# Mutating a nanobody against ribosomal protein bS6c

The target is small ribosomal subunit protein bS6c from Florideophyceae.

Target sequence: MFLNTYEIVYILRPNTTEKVNLEIVSEYKNLIKKNGGYDICVQHRGRRHLSYNIKQYYDAIYVQMTFKGNGQMIGMIEKSMKFNEYIIRYLTTRQDKVIEPTITV

Starting nanobody, numbered sequentially rather than by an antibody scheme: EVQLVESGGGLVQAGGSLRLSCAASGSIFDPLIMGWYRQAPGKQRVVVASIRLFGETVYSNSVKGRFTISRDNAKNTVYLQMNSLKPEDTAVYYCWLLEMDGERYWGQGTQVTVSS

Predicted structure:
Amino acid sequence: MFLNTYEIVYILRPNTTEKVNLEIVSEYKNLIKKNGGYDICVQHRGRRHLSYNIKQYYDAIYVQMTFKGNGQMIGMIEKSMKFNEYIIRYLTTRQDKVIEPTITV
Amino acid sequence: EVQLVESGGGLVQAGGSLRLSCAASGSIFDPLIMGWYRQAPGKQRVVVASIRLFGETVYSNSVKGRFTISRDNAKNTVYLQMNSLKPEDTAVYYCWLLEMDGERYWGQGTQVTVSS
């Protein structure tokens, strides 16, 4: 199985407790491990001001997670995050590759 | 609506330096990646450099060691310090960003011309 380095940045509601936030992070670390991912590094980037508000939130809690995995793992993680009520936004990118802007066809 | 405005382009002699700036404005949440590509007349676009929200950078081989990318997250602005410029660096330089919602945006471009 071919593994790549991914970065997932996900953004948590600012009004959740630290305990809940840590449980959410642990959930996604375990999902990666369970599916054969490794080299998991989590950085708690803390509360950051948002450039504009979403649903009355002017700040949010940022988590950066990097790991070795594959596209199937990314699909499972993003599906779970989509339905997680505490996650406002998430985005996954390949960290080990230059990302080109898409030119409109 | 998101707008990207480049500045800092111009005419410079070979060996010289320029600093490009690009400010993002509008309904922008927090760009995960900001970067630059360039397009010379009659050529395909080429990636120059990118910088991630938390500081990691990637450079194309043709500019590595000569160009430095940086960003100011508070201003949603990305910079490209271009040193030791060569005539082959002549192109229109476009800034671009990847928003946290997965949408991509790019600017109108700024001309950089490096004379021999």

All structures and binding effects here are computed estimates, and none has been tested experimentally.

## Candidate 1: S27L and F54W

Q: What is the predicted effect of S27L with F54W on binding?

A: Neutral. In CDR1, leucine 27 rests against target Y52, which serine only grazes. In CDR2, tryptophan 54 covers the same target residues as phenylalanine: V9, R45, Y62 and Q64. That patch seems to accept a larger aromatic ring, but the pair brings no net gain. The parent, meaning the best design so far, remains the starting nanobody.

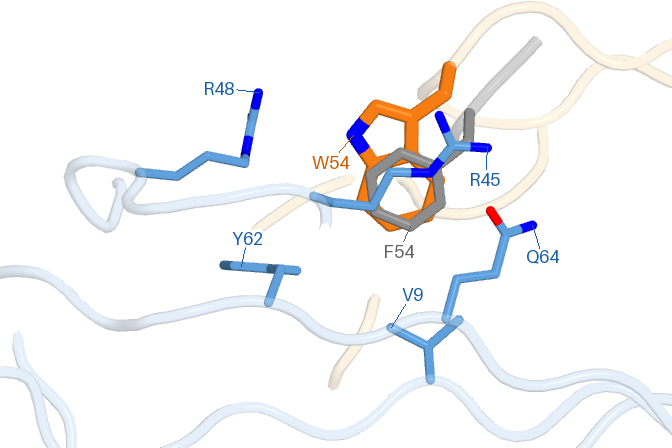
F54W beside target V9, R45, R48, Y62 and Q64, with the old side chain gray, the new one orange and target residues blue. Only one of the repeated predictions is pictured each time, with dashes for its possible hydrogen bonds; the text counts only contacts that most of the models share.

## Candidate 2: I28Q

Q: Is the I28Q version expected to bind better than the parent?

A: Yes, it is predicted to be the better binder. Isoleucine 28 in CDR1 skims target S51 and Y52, while glutamine lies loosely near target L50, S51, I54 and R89. A polar amide may suit the arginine's surroundings, though such faint contacts do not explain the gain. I28Q is carried forward.

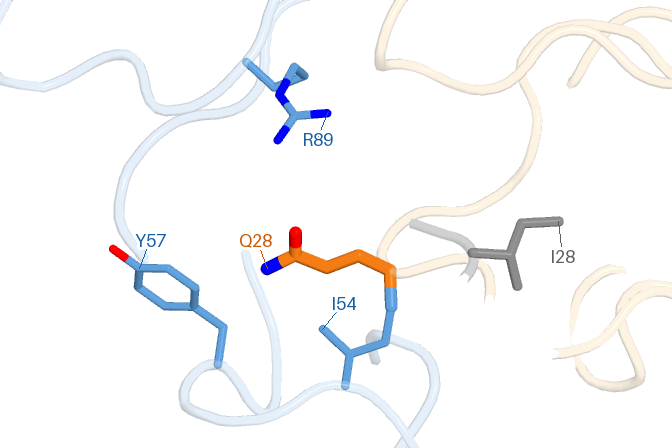
I28Q near target I54, Y57 and R89, with the old binder laid onto the new pose.

## Candidate 3: S27F

Q: Could you say whether S27F is a favourable change for binding?

A: It is predicted to be neither favourable nor harmful. Serine 27 hardly reaches target S51, whereas phenylalanine leans on it and hydrogen-bonds to it through the binder's backbone. Extra contact at this spot in CDR1 apparently adds little, and the parent keeps serine.

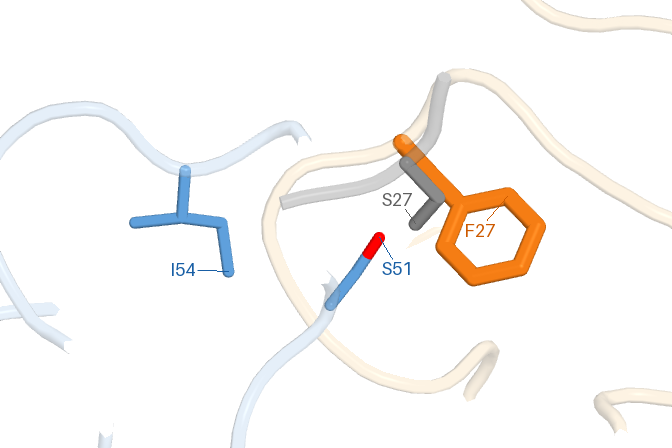
S27F with target S51 and I54.

## Candidate 4: E56Q

Q: Assume E56Q is introduced. Is binding predicted to drop?

A: No, it is predicted to rise. Glutamate and glutamine at this CDR2 position both lie against target Q95 and hydrogen-bond to it, so the contacts leave the gain unexplained. Removing a negative charge may make it cheaper to draw the side chain out of water. E56Q joins I28Q in the parent.

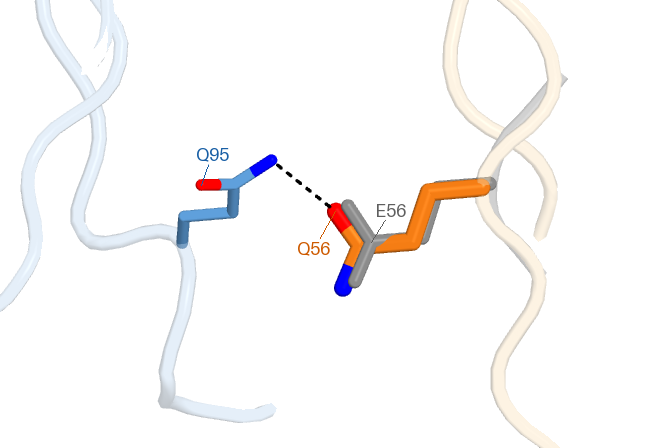
E56Q beside target Q95.

## Candidate 5: I33Y and V58D

Q: What is the computed effect of I33Y with V58D on binding?

A: Positive. Isoleucine 33 in CDR1 touches target I99. Tyrosine keeps that contact, reaches target V98 and hydrogen-bonds to target Q95, as a ring with a polar tip can. In CDR2, valine 58 only brushes target V98, and aspartate makes no lasting contact.

Elsewhere, binder D30 trades its salt bridge with target R48 for a hydrogen bond to target S51, and binder Y37 shifts from target P101 to I103 and the backbone of E100. The new tyrosine offers a plausible explanation, but neither mutation is tested alone. Both are carried forward.

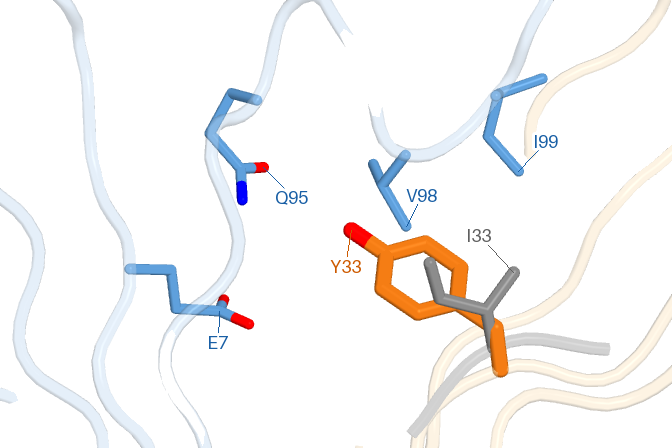
I33Y among target E7, Q95, V98 and I99.

## Candidate 6: M100S

Q: Does M100S make a better binder than the parent?

A: No, it is predicted to be a far poorer one. Methionine 100 in CDR3 spreads across the target's strands, touching V9, I11, R89, Y90 and L91. Serine offers just a hydrogen bond to R89, which probably cannot repay the loss of so much nonpolar packing. Methionine stays.

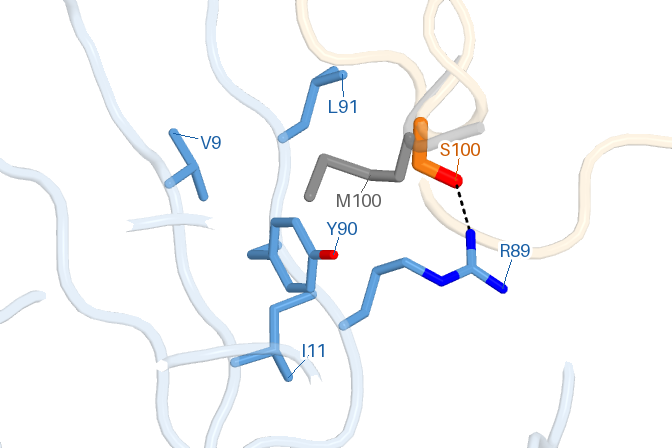
M100S with target V9, I11, R89, Y90 and L91.

## Candidate 7: R52Y and F54E

Q: Are R52Y and F54E together favourable for binding?

A: No, they are predicted to be strongly unfavourable. In the parent's CDR2, R52 forms a salt bridge with target E7, and F54 nestles among target V9, R45, R48, Y62 and Q64. The candidate cannot be placed reliably on the target, so its contacts are unknown. Losing the charge pair, the ring at 54 or both could be responsible. Neither mutation is kept.

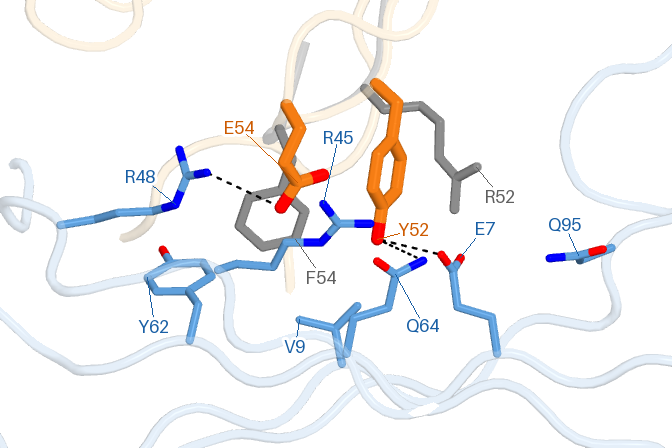
R52Y and F54E with target E7, V9, R45, R48, Y62, Q64 and Q95.

## Candidate 8: S50Y

Q: Suppose S50Y is made. Is binding expected to fall?

A: No, it is predicted to stay level. Serine 50 in CDR2 scarcely meets target I99, while tyrosine presses against it. Binder R45 meanwhile loses its packing with target I103, so gain and loss may cancel. The parent is unchanged.

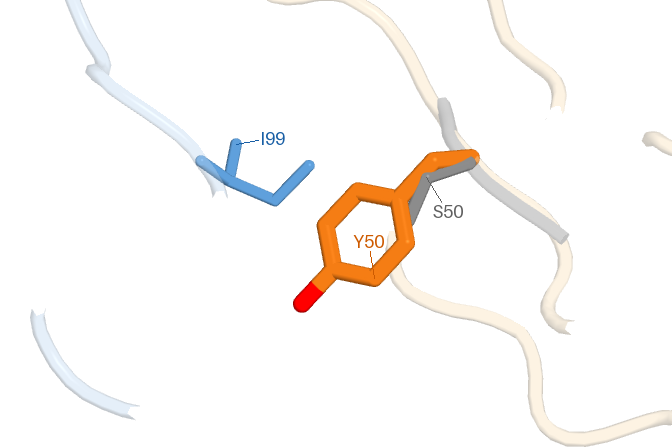
S50Y beside target I99.

## Candidate 9: F54L

Q: Briefly, what is the predicted effect of F54L on binding?

A: Strongly negative. Leucine keeps phenylalanine's contacts with target R45 and Q64 and adds Q43, but lets go of V9, R48 and Y62. Since tryptophan is tolerated in candidate 1, this patch appears to need a broad, flat ring, a shape well suited to arginine and tyrosine neighbours. Binder F54 stays.

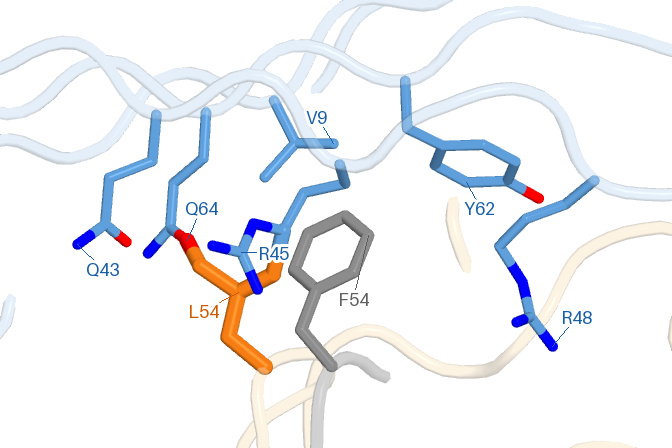
F54L among target V9, Q43, R45, R48, Y62 and Q64.

## Candidate 10: R104Y

Q: Would the R104Y version bind better than the parent?

A: No, its modelled binding is much poorer. Arginine 104 in CDR3 hydrogen-bonds to the backbone of target V98, whereas tyrosine lies against target E100 and P101. Framework residues Y37 and R45 of the binder also lose their hydrogen bonds to the backbone of this target loop. New packing seems a poor substitute for bonds that hold the loop in place, and arginine is retained.

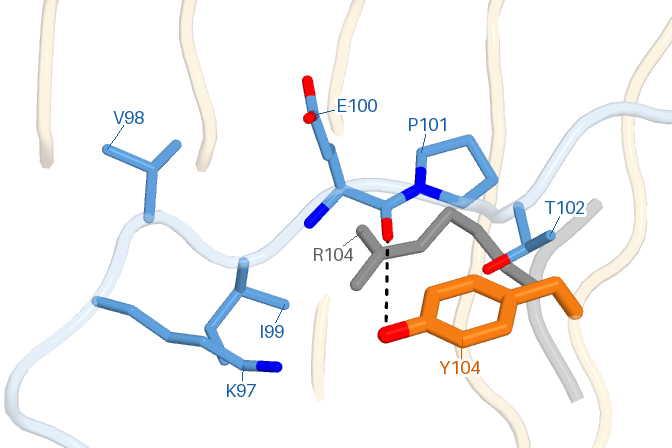
R104Y along target K97, V98, I99, E100, P101 and T102.

## Candidate 11: Q28I

Q: Is Q28I, which restores the starting residue, a favourable change?

A: No, it is predicted to be highly unfavourable. In the current parent, glutamine 28 sits against target I54 and hydrogen-bonds to target R89. Isoleucine's side chain cannot make that bond and only skims target S51 and Y52. Binder F29 and D30 gain contacts, apparently too little to compensate. The result agrees with candidate 2, and glutamine stays.

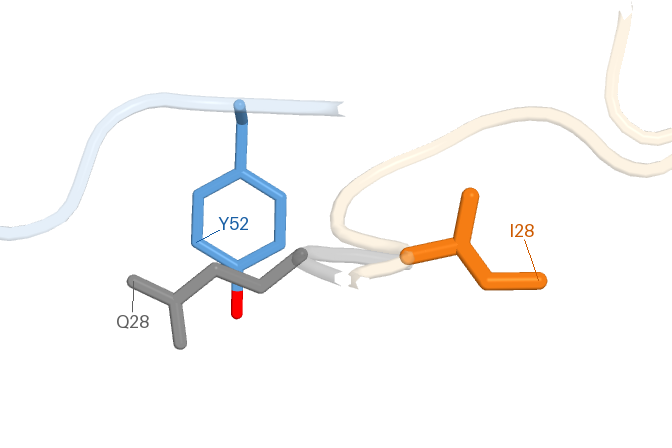
Q28I near target Y52, with the old binder laid onto the new pose.

## Candidate 12: L32Y

Q: If L32Y is introduced, is binding predicted to drop?

A: Yes, it is predicted to drop sharply. Leucine 32 in CDR1 touches target V9 and L91. Tyrosine keeps both and adds packing and a hydrogen bond with target E7. However, binder Y37 and R45 lose their hydrogen bonds to the backbone of target E100 and I103, suggesting that the extra bulk disturbs the fit farther away. Leucine is kept.

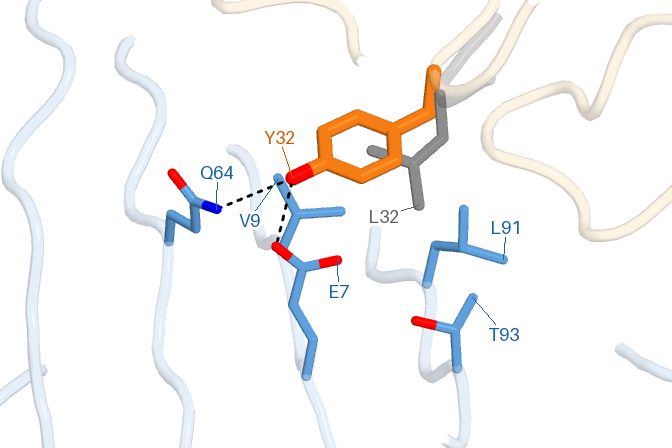
L32Y with target E7, V9, Q64, L91 and T93.

## Candidate 13: F29K

Q: In short, what effect is F29K expected to have on binding?

A: A large negative one. Phenylalanine 29 in CDR1 fits among target I11, L50, I54 and R89. Lysine leaves that group for target Y52 and bonds through its own backbone to target S51. A positive charge is probably unwelcome in a greasy site bordered by arginine. The parent keeps F29.

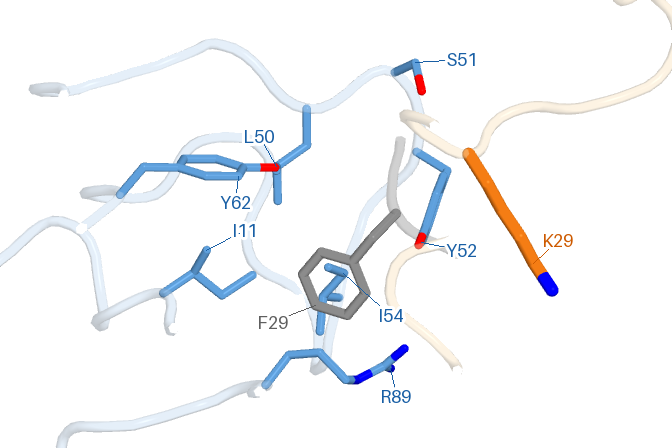
F29K with target I11, L50, S51, Y52, I54, Y62 and R89.

## Candidate 14: E99F

Q: Is the E99F nanobody a better binder than the parent?

A: No, it is predicted to bind far more poorly. Glutamate 99 in CDR3 makes only glancing contact with target R89 and L91, and phenylalanine merely grazes L91. These contacts do not account for so large a loss. Glutamate might attract the arginine from a distance or support the shape of CDR3, and it stays.

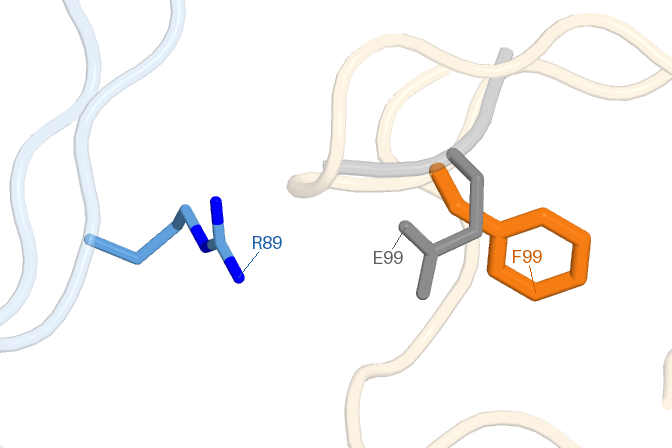
E99F near target R89.

## Candidate 15: L98T and E99D

Q: Could you say whether L98T with E99D favours binding?

A: The pair is predicted to be very unfavourable. In the parent's CDR3, L98 rests on target L91 and E99 lies near target R89 and L91. The candidate has no dependable bound arrangement to inspect. Threonine offers less nonpolar surface and aspartate has a shorter reach, but their effects cannot be separated. Both are dropped.

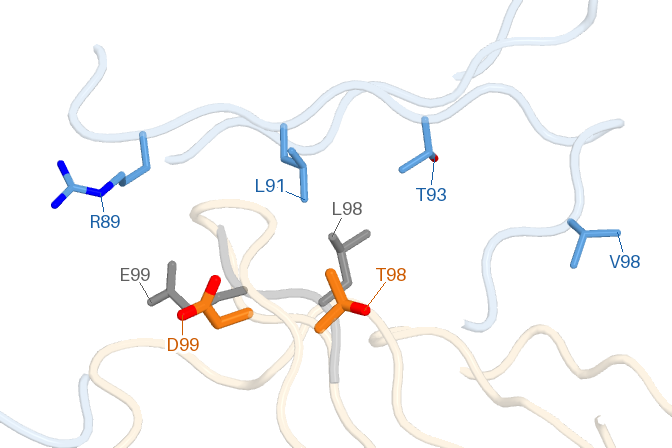
L98T and E99D with target R89, L91, T93 and V98.

## Candidate 16: S27T and M100I

Q: Assume S27T and M100I are both made. Is binding expected to weaken?

A: Yes, it is predicted to weaken greatly. Threonine 27, like serine, hardly engages the target. Isoleucine 100 retains target V9, I11, R89 and Y90 but loses L91. Together with M100S, this suggests that methionine's long, flexible chain matters, although a contribution from S27T cannot be excluded. The parent stands.

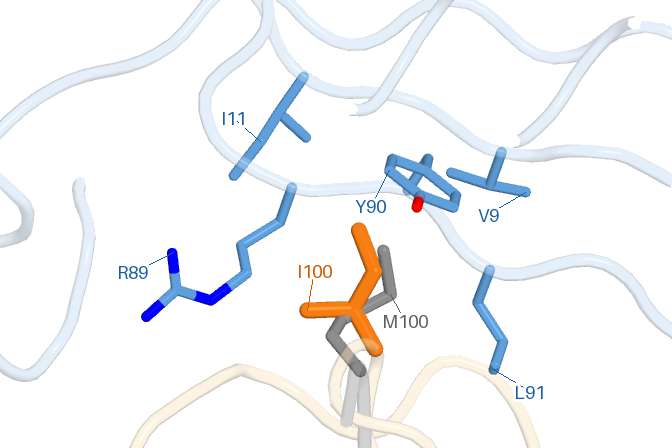
M100I with target V9, I11, R89, Y90 and L91.

## Candidate 17: L53Q

Q: What is the modelled effect of L53Q on binding?

A: Negative. Leucine and glutamine at this CDR2 position both lie against target Y62, and the candidate even gains contacts elsewhere, so contacts alone do not explain the decline. A nonpolar side chain may simply be the better partner for the tyrosine ring. Leucine stays.

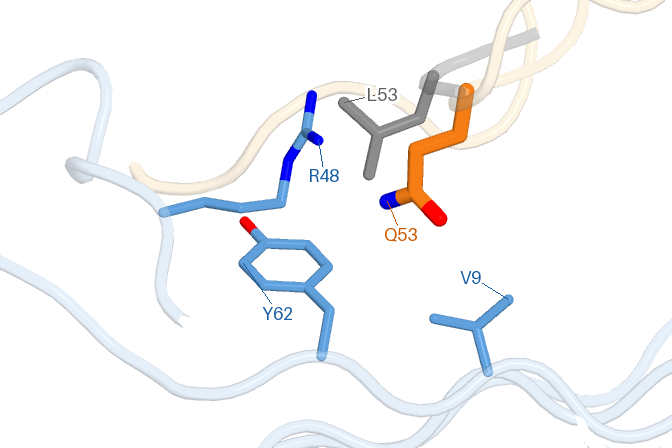
L53Q with target V9, R48 and Y62.

## The resulting design: I28Q, I33Y, E56Q and V58D

The best design overall is candidate 5. It is predicted to bind far better than the starting nanobody, and its interface is modelled with confidence.

Final sequence: EVQLVESGGGLVQAGGSLRLSCAASGSQFDPLYMGWYRQAPGKQRVVVASIRLFGQTDYSNSVKGRFTISRDNAKNTVYLQMNSLKPEDTAVYYCWLLEMDGERYWGQGTQVTVSS

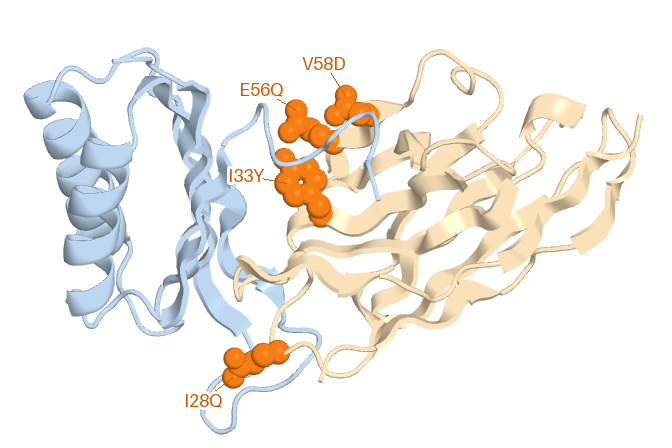
The final complex, with the target pale blue, the binder pale orange and side chains that differ from the start as orange spheres.

## What this target wants from a binder

The predictions favour closely fitted nonpolar side chains over the target's strands and neighbouring loop. On the binder, that means phenylalanine at 29, leucine at 32 and 53, an aromatic ring at 54 and methionine at 100. Binder L98 against target L91 and the salt bridge from binder R52 to target E7 also look worth keeping, though neither is tested alone.

Around this core, they favour glutamine at binder positions 28 and 56, facing target R89 and Q95, along with glutamate at 99 and the pairing of Y33 with D58. Binder Y37, R45 and R104 hydrogen-bond to the backbone of the target loop from V98 to I103, and that grip appears important.

The predictions argue against a small polar residue at binder position 100, lysine at 29, glutamine at 53, isoleucine at 28, loss of the ring at 54, and new rings at 32, 99 or 104. Larger side chains at 27 and 50 add contact without improving predicted binding, so a new contact is best judged alongside what changes across the rest of the interface.